Q: The target is a sterile alpha motif-like domain-containing protein from Streptomyces: MTQSHGFTAWLKTHAKDRSAIGDLARDVAADPDWPSGKQLKGQREYLEDRGAIPAAVETLERAWELYESRQ

The starting antibody Fv, numbered sequentially along each chain, is: VH: QVQLVQSGAEVKKPGSSVKVSCKASGYDFTLFAMNWVRQAPGQGLEYLGIIDVEDDTTNYNEKFKGRVTITADKSTSTAYMELSSLRSEDTAVYYCAREPVPKFRPPLGIDVWGQGTMVTVSS VL: DVVMTQSPLSLPVTLGQPASISCRSSQSLLHENGINLLYWFQQRPGQSPRRLIYQASKRSSGVPDRFSGSGSGTDFTLKISRVEAEDVGVYYCMQSVQGPKTFGQGTKLEIK

Predicted complex (target, then binder):
């Protein structure tokens, strides 16, 4: 199982990327309530519950796929 | 640790100007807007305006008739609010307050406030 | 400007009892994404304001679960299920749907 804290740290390393993953990274970096301890399902629910646009959820799912595939 | 540390108290005469600083630390200054809010003694909160630190875009409460100027210095992670043509009614505690600027979700609103700067306007 | 009206303005409460603060706006605070842009702040005596609730009902990190927010559109409520001594202070609602941001008048909570 992939560590959830490791995902958030990895995601934040993309905060300078000119991409949707970069946009998500910047949103997460600016969110003091981000659930870094949850996995994809918990993080998706967090975003949806707070009115995130569909592109945010799609980007989160793609980021998790990339994170998990790097191993 | 996220911190907003403001400059010290000021005593000013009517007609002069004051410039309050707000030094940010513990976060990426460019990912947040900076709001300014004041509170007269024994009174409620009153909004002055905002700067988006990334592009220096500002928006002011029209009540202040162009007397307020908000700026930011990325190199020192410091925001400033200048209020000119001071009146006794401007006596208040002035707060800076940061706000996230997310791309994918609705505004999160003001989340962290500075300690406040007392500005006293008296003759 | 969006007018924010709080009631009551003064709220004496017995320790351990619930408290409820109302906030009404002159227009809907509902954002196009279905989220209400309504926020609650607590200001303890001599301190800066602290965010308690964002988007009408979401509790900020570190805020005790005895605080809850509810409401939609123009009518909003902050509840404290069991008031503690440290809850003394002034509570403000704020809207962020239309510039300039505007606050309610404040509700002073006191232990009686």
């Amino acid at each position: 199982m992939t560590q959830s804290h490791g995902f958030t740290a990895w995601l934040k390393t993309h905060a300078k990327d000119r991409s949707a993953i970069g946009d998500l990274a910047r949103d997460v970096a600016a969110d003091p309530d981000w659930p870094s301890g949850k996995q994809l399902k918990g993080q998706r629910e967090y975003l949806e519950d707070r009115g995130a646009i569909p592109a945010a959820v799609e980007t989160l799912e793609r980021a998790w796929e990339l994170y998990e595939s790097r191993q | 640790q996220v911190q907003l540390v403001q400059s010290g108290a000021e005593v000013k005469k009517p007609g002069s100007s004051v410039k309050v600083s707000c030094k940010a630390s513990g976060y990426d200054f460019t990912l947040f807007a900076m709001n300014w809010v004041r509170q007269a003694p024994g009174q409620g909160l009153e909004y002055l305006g905002i700067i988006d630190v990334e592009d220096d875009t500002t928006n002011y409460n029209e009540k202040f008739k162009g007397r307020v100027t908000i700026t930011a210095d990325k190199s020192t992670s410091t925001a400033y609010m200048e209020l000119s043509s001071l009146r006794s009614e401007d006596t208040a505690v002035y707060y800076c307050a940061r706000e996230p600027v997310p791309k994918f979700r609705p505004p999160l609103g003001i989340d962290v406030w500075g300690q406040g700067t007392m500005v006293t306007v008296s003759s | 400007d969006v007018v924010m009206t709080q009631s009551p303005l003064s709220l004496p409460v017995t320790l351990g009892q619930p408290a409820s603060i109302s906030c009404r706006s002159s227009q809907s605070l509902l954002h196009e994404n279905g989220i209400n842009l309504l926020y609650w702040f607590q200001q303890r005596p001599g301190q800066s304001p602290r965010r308690l609730i964002y988007q009408a009902s979401k509790r900020s990190s570190g805020v005790p679960d005895r605080f809850s927010g509810s409401g939609s559109g123009t009518d909003f409520t902050l509840k404290i299920s069991r008031v503690e001594a440290e809850d003394v202070g002034v509570y403000y609602c704020m809207q962020s749907v239309q510039g300039p941001k505007t606050f309610g008048q404040g509700t002073k909570l006191e232990i009686k």

A: All structures and binding effects here are computed predictions rather than measurements.

Q: If we swap in light-chain I35L and Y54V, does the binder hold on any differently?

A: Yes, its predicted hold is far weaker, so the parent stays. Light-chain Ile35 rests against target Arg50 and Gly51, while light-chain Tyr54 hydrogen-bonds to target Asp33 and Arg50. Valine cannot make those bonds, which may matter, but the variant has no reliable pose.

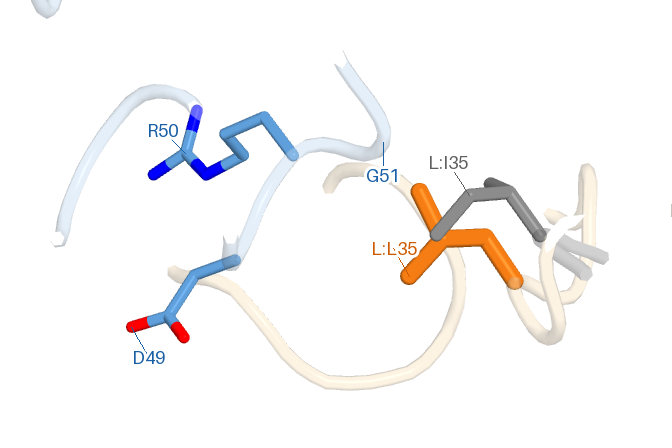
Light-chain I35L beside target Asp49, Arg50 and Gly51, with the old side chain gray, the new one orange and the target blue. Each close-up shows one of several predicted models, with close polar atoms joined by dashes; only those that persist from model to model count as bonds in the text.

Q: What do heavy-chain F104G and P106E do to affinity?

A: They lower predicted affinity sharply. Heavy-chain Phe104 nestles among target residues including Leu24, Ile53 and Ala56, and heavy-chain Pro106 meets target Gly51. Glycine probably leaves that hydrophobic pocket empty, though the variant's placement is uncertain and either replacement could be responsible.

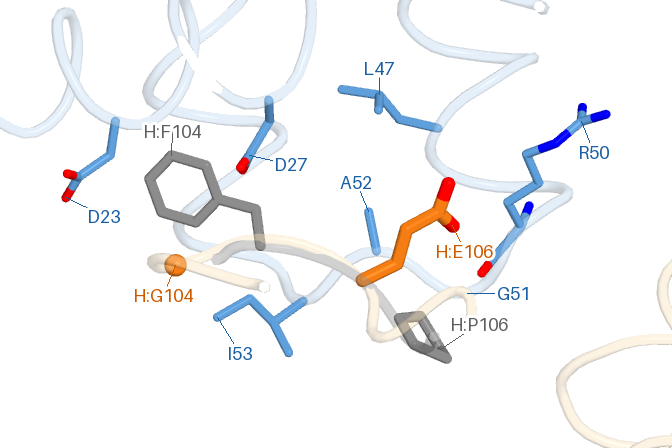
Heavy-chain F104G and P106E near target Asp27, Gly51 and Ile53.

Q: Is the binder improved by heavy-chain L31I and F104A with light-chain Y54N and S60F?

A: It appears not; modelled binding is much worse. In the parent, heavy-chain Leu31 contacts target Arg26, and light-chain Ser60 grazes target Asp33. No trustworthy pose emerges, but removing the well-engaged rings of heavy-chain Phe104 and light-chain Tyr54 is a plausible cause.

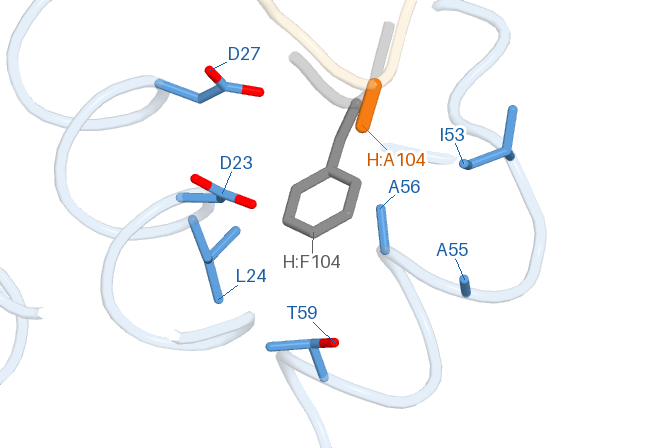
Heavy-chain F104A among target Leu24, Ile53 and Ala56.

Q: Tell me plainly whether heavy-chain P102L with R105W helps or harms.

A: It helps predicted binding, and this becomes the parent. Heavy-chain Arg105 forms a salt bridge with target Asp31 but sits near the like-charged target Arg50. Tryptophan hydrogen-bonds to that aspartate and spreads across target Leu24, Val28, Trp34, Leu47 and Ala52, plausibly trading repulsion for hydrophobic burial. Heavy-chain Leu102 also sits more snugly against target Asp27 than proline does, so credit may be shared.

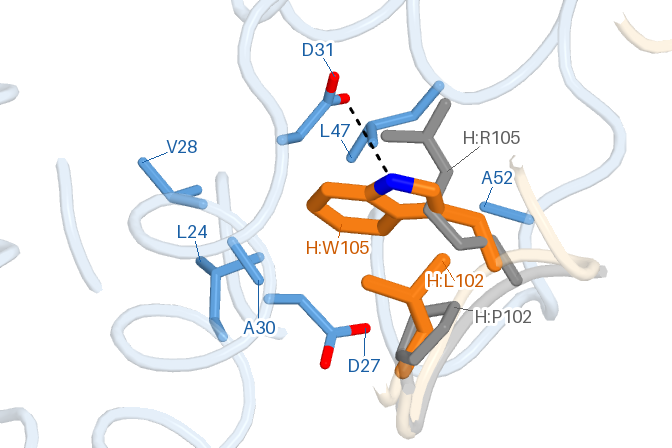
Heavy-chain R105W and P102L near target Leu24, Asp27, Asp31 and Leu47.

Q: If we swap in heavy-chain F104R and W105F, does the hold change?

A: Yes, it is predicted to weaken greatly. The new contacts are uncertain, but arginine would bring charge into the pocket by target Leu24 and Ile53, and phenylalanine lacks the ring NH to bond with target Asp31.

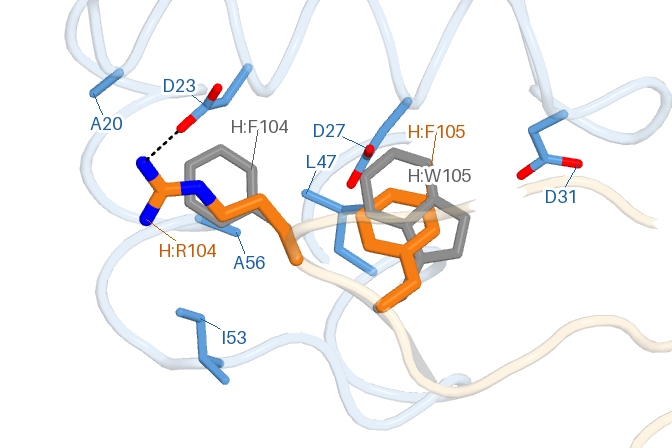
Heavy-chain F104R and W105F near target Asp31, Leu47 and Ile53.

Q: What do heavy-chain P100D and L108S do to affinity?

A: They lower it in the prediction. Heavy-chain Pro100 and Leu108 lie against target Ala30 and Asp31 respectively, whereas their polar successors only brush the target. Heavy-chain Lys103 gains a salt bridge to target Asp23, apparently too little to offset the lost packing.

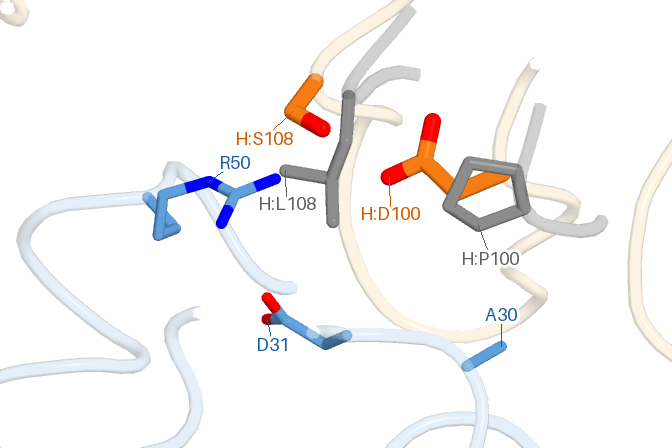
Heavy-chain P100D and L108S beside target Ala30, Asp31 and Arg50.

Q: Is the binder improved by heavy-chain L31D and W105H?

A: It appears not; computed binding falls steeply. Histidine retains only target Ala52 from tryptophan's broad footprint, and aspartate scarcely reaches target Arg26, where leucine rests. Lost nonpolar contact at both sites is a likely explanation.

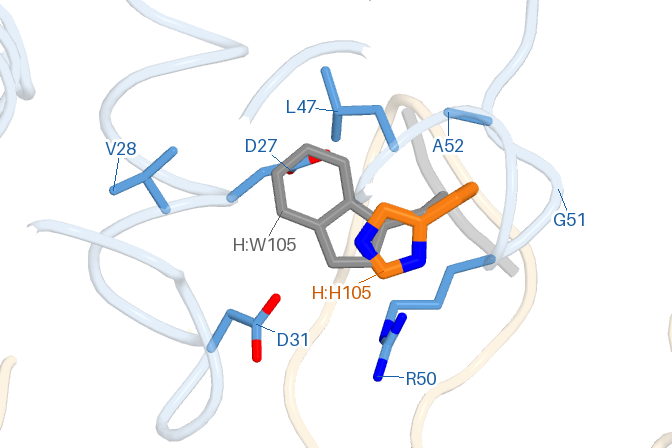
Heavy-chain W105H near target Asp31, Leu47 and Ala52.

Q: Tell me plainly whether heavy-chain P100W with light-chain K58Y helps or harms.

A: It harms predicted binding severely. Tyrosine cannot reproduce the salt bridge from light-chain Lys58 to target Asp49, and tryptophan may be too bulky for proline's place against target Ala30. Without a dependable pose, both remain inferences.

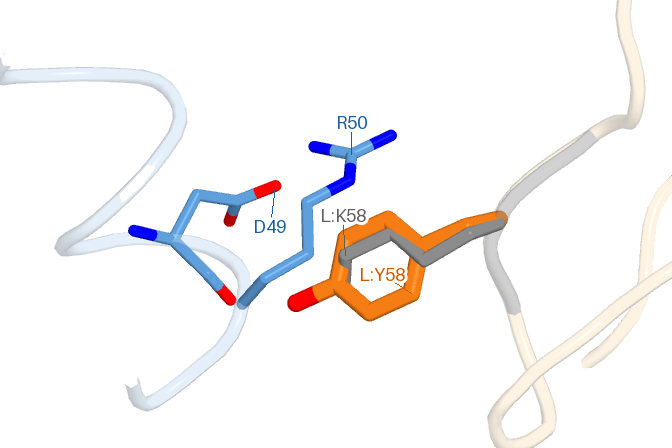
Light-chain K58Y, laid onto the parent's pose, beside target Asp49 and Arg50.

Q: If we swap in light-chain I35N alone, does the binder hold on differently?

A: Yes, its modelled grip loosens. Asparagine exchanges isoleucine's packing against target Arg50 and Gly51 for a hydrogen bond to that arginine's backbone, and light-chain Lys58 loses its salt bridge. The new bond seems insufficient compensation.

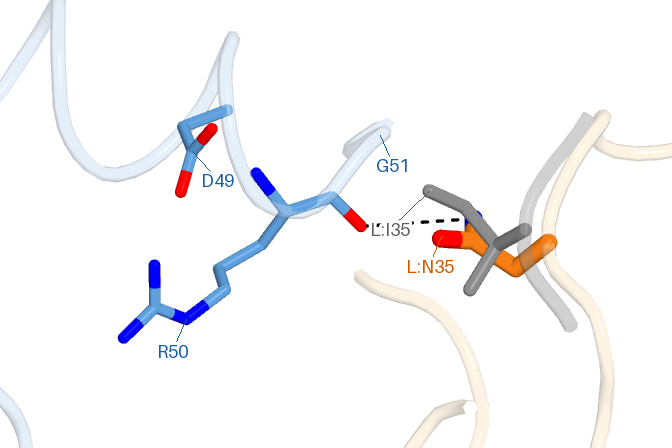
Light-chain I35N beside target Asp49, Arg50 and Gly51.

Q: What do heavy-chain P100L and D111Y do to affinity?

A: They greatly lower expected affinity. In the parent, heavy-chain Pro100 meets target Ala30, while heavy-chain Asp111 skims target Pro32. The variant cannot be placed confidently, and these modest contacts explain little; the loop's shape may be disturbed.

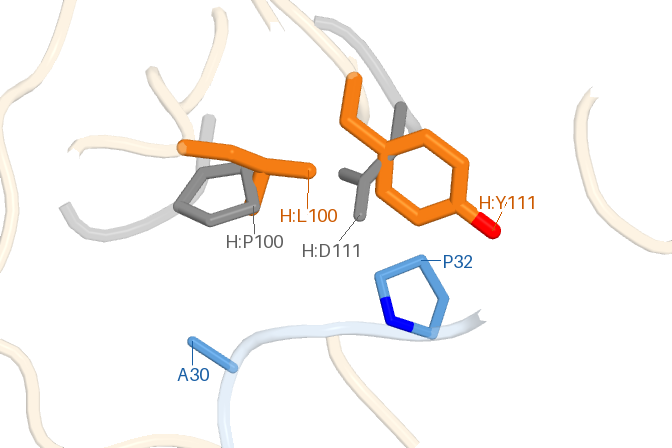
Heavy-chain P100L and D111Y beside target Ala30 and Pro32.

Q: Is the binder improved by heavy-chain F104Y?

A: It appears not; predicted binding is about the same, so the parent stays. Tyrosine preserves phenylalanine's contacts and adds a hydrogen bond to the backbone of target Ala20, perhaps just repaying the cost of taking its hydroxyl out of water.

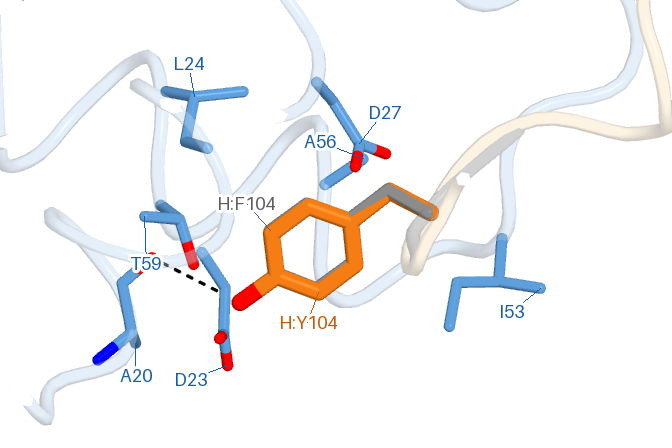
Heavy-chain F104Y among target Ala20, Leu24 and Ile53.

Q: Tell me plainly whether heavy-chain F104Y and L108I with light-chain S60A and K101Y help or harm.

A: They help in the prediction, and all carry forward. Heavy-chain Tyr104 again bonds to target Ala20, and heavy-chain Ile108 keeps leucine's contact with target Asp31. Like their predecessors, light-chain Ala60 grazes target Asp33 and light-chain Tyr101 makes no lasting contact. Elsewhere, heavy-chain Lys103 gains a salt bridge to target Asp23, and light-chain Gln55 bonds to the backbone of target Arg50. The benefit may be indirect, and this round singles out no replacement.

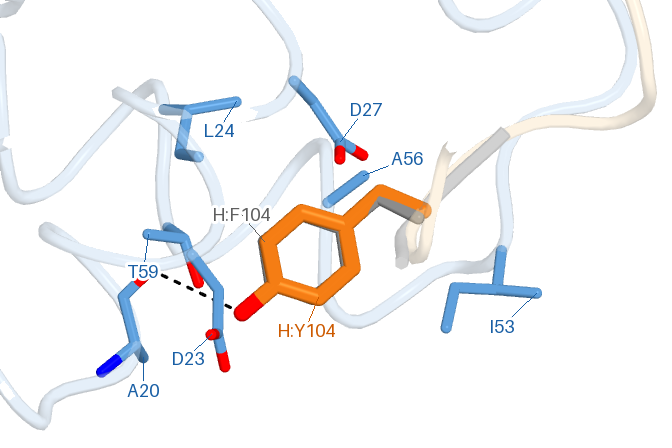
Heavy-chain F104Y near target Ala20, Asp23 and Ala56.

Q: If we swap in heavy-chain F32V and I108Y, does the hold change?

A: Yes, the computed hold is much weaker. Valine loses phenylalanine's contact with target Ala30. Tyrosine hydrogen-bonds to target Asp31 and Asp33, but heavy-chain Trp105 loses its own bond and packing with target Asp31, suggesting that the two compete.

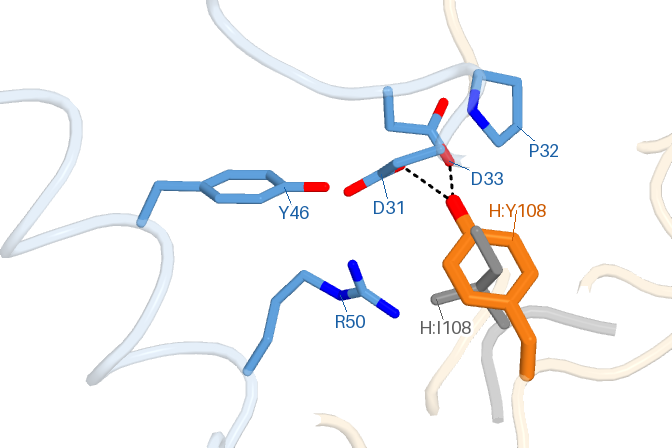
Heavy-chain I108Y beside target Asp31, Pro32 and Asp33.

Q: What do heavy-chain F32Y, Y104W and W105L with light-chain I35L do to affinity?

A: They cut predicted affinity sharply. Heavy-chain Tyr32 adds a bond to the backbone of target Ala30, while heavy-chain Trp104 reaches target Thr59 but forfeits the bond to target Ala20. Light-chain Leu35 loses target Gly51. Heavy-chain Leu105 gives up target Asp27, Val28, Asp31 and Trp34, possibly the greatest cost, though it is not isolated.

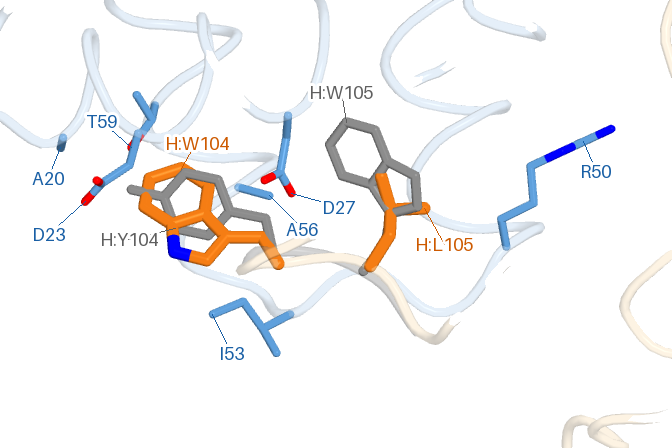
Heavy-chain Y104W and W105L near target Ala20, Asp27, Arg50 and Thr59.

Q: Is the binder improved by heavy-chain P107G?

A: It appears so; predicted binding strengthens, making this the parent. Neither residue touches the target steadily, so glycine's flexibility may let the loop resettle. Heavy-chain Leu31 and Leu102 gain contact with target Ala30, and heavy-chain Tyr104 gains packing against target Asp27, although some neighbouring contacts disappear.

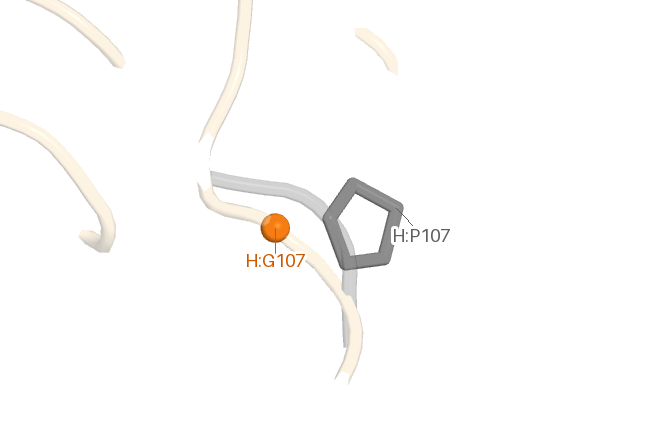
Heavy-chain P107G, with no target residue close enough to draw.

Q: Which design comes out best overall?

A: This parent, predicted to bind far better than the start, with a confidently modelled interface. It carries heavy-chain P102L, F104Y, R105W, P107G and L108I, plus light-chain S60A and K101Y: VH: QVQLVQSGAEVKKPGSSVKVSCKASGYDFTLFAMNWVRQAPGQGLEYLGIIDVEDDTTNYNEKFKGRVTITADKSTSTAYMELSSLRSEDTAVYYCAREPVLKYWPGIGIDVWGQGTMVTVSS VL: DVVMTQSPLSLPVTLGQPASISCRSSQSLLHENGINLLYWFQQRPGQSPRRLIYQASKRASGVPDRFSGSGSGTDFTLKISRVEAEDVGVYYCMQSVQGPYTFGQGTKLEIK

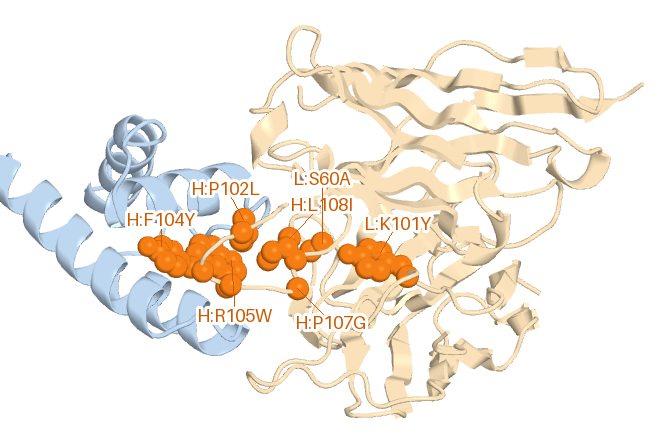
The whole complex, with the target pale blue, the binder pale orange and side chains that differ from the start as orange spheres.

Q: What does this target want from a binder?

A: The predictions favor adjacent aromatic anchors on the heavy chain: phenylalanine or tyrosine at 104, against target Leu24, Ile53 and Ala56, and tryptophan at 105, covering target Trp34 and Leu47 while bonding to target Asp31. They also favor heavy-chain Gly107, and keeping heavy-chain Phe32 and Pro100 against target Ala30.

On the light chain, they favor polar partners: Arg51 and Tyr54 for target Asp33, and Lys58 for target Asp49. Light-chain position 35 fares better as isoleucine than asparagine, though it is not among the final design's main contacts.

They argue against small or charged residues at heavy-chain 104, smaller ones at heavy-chain 105, and replacing heavy-chain Pro100 or light-chain Tyr54, although that evidence comes from combined replacements. They also discourage giving up established packing for an extra hydrogen bond.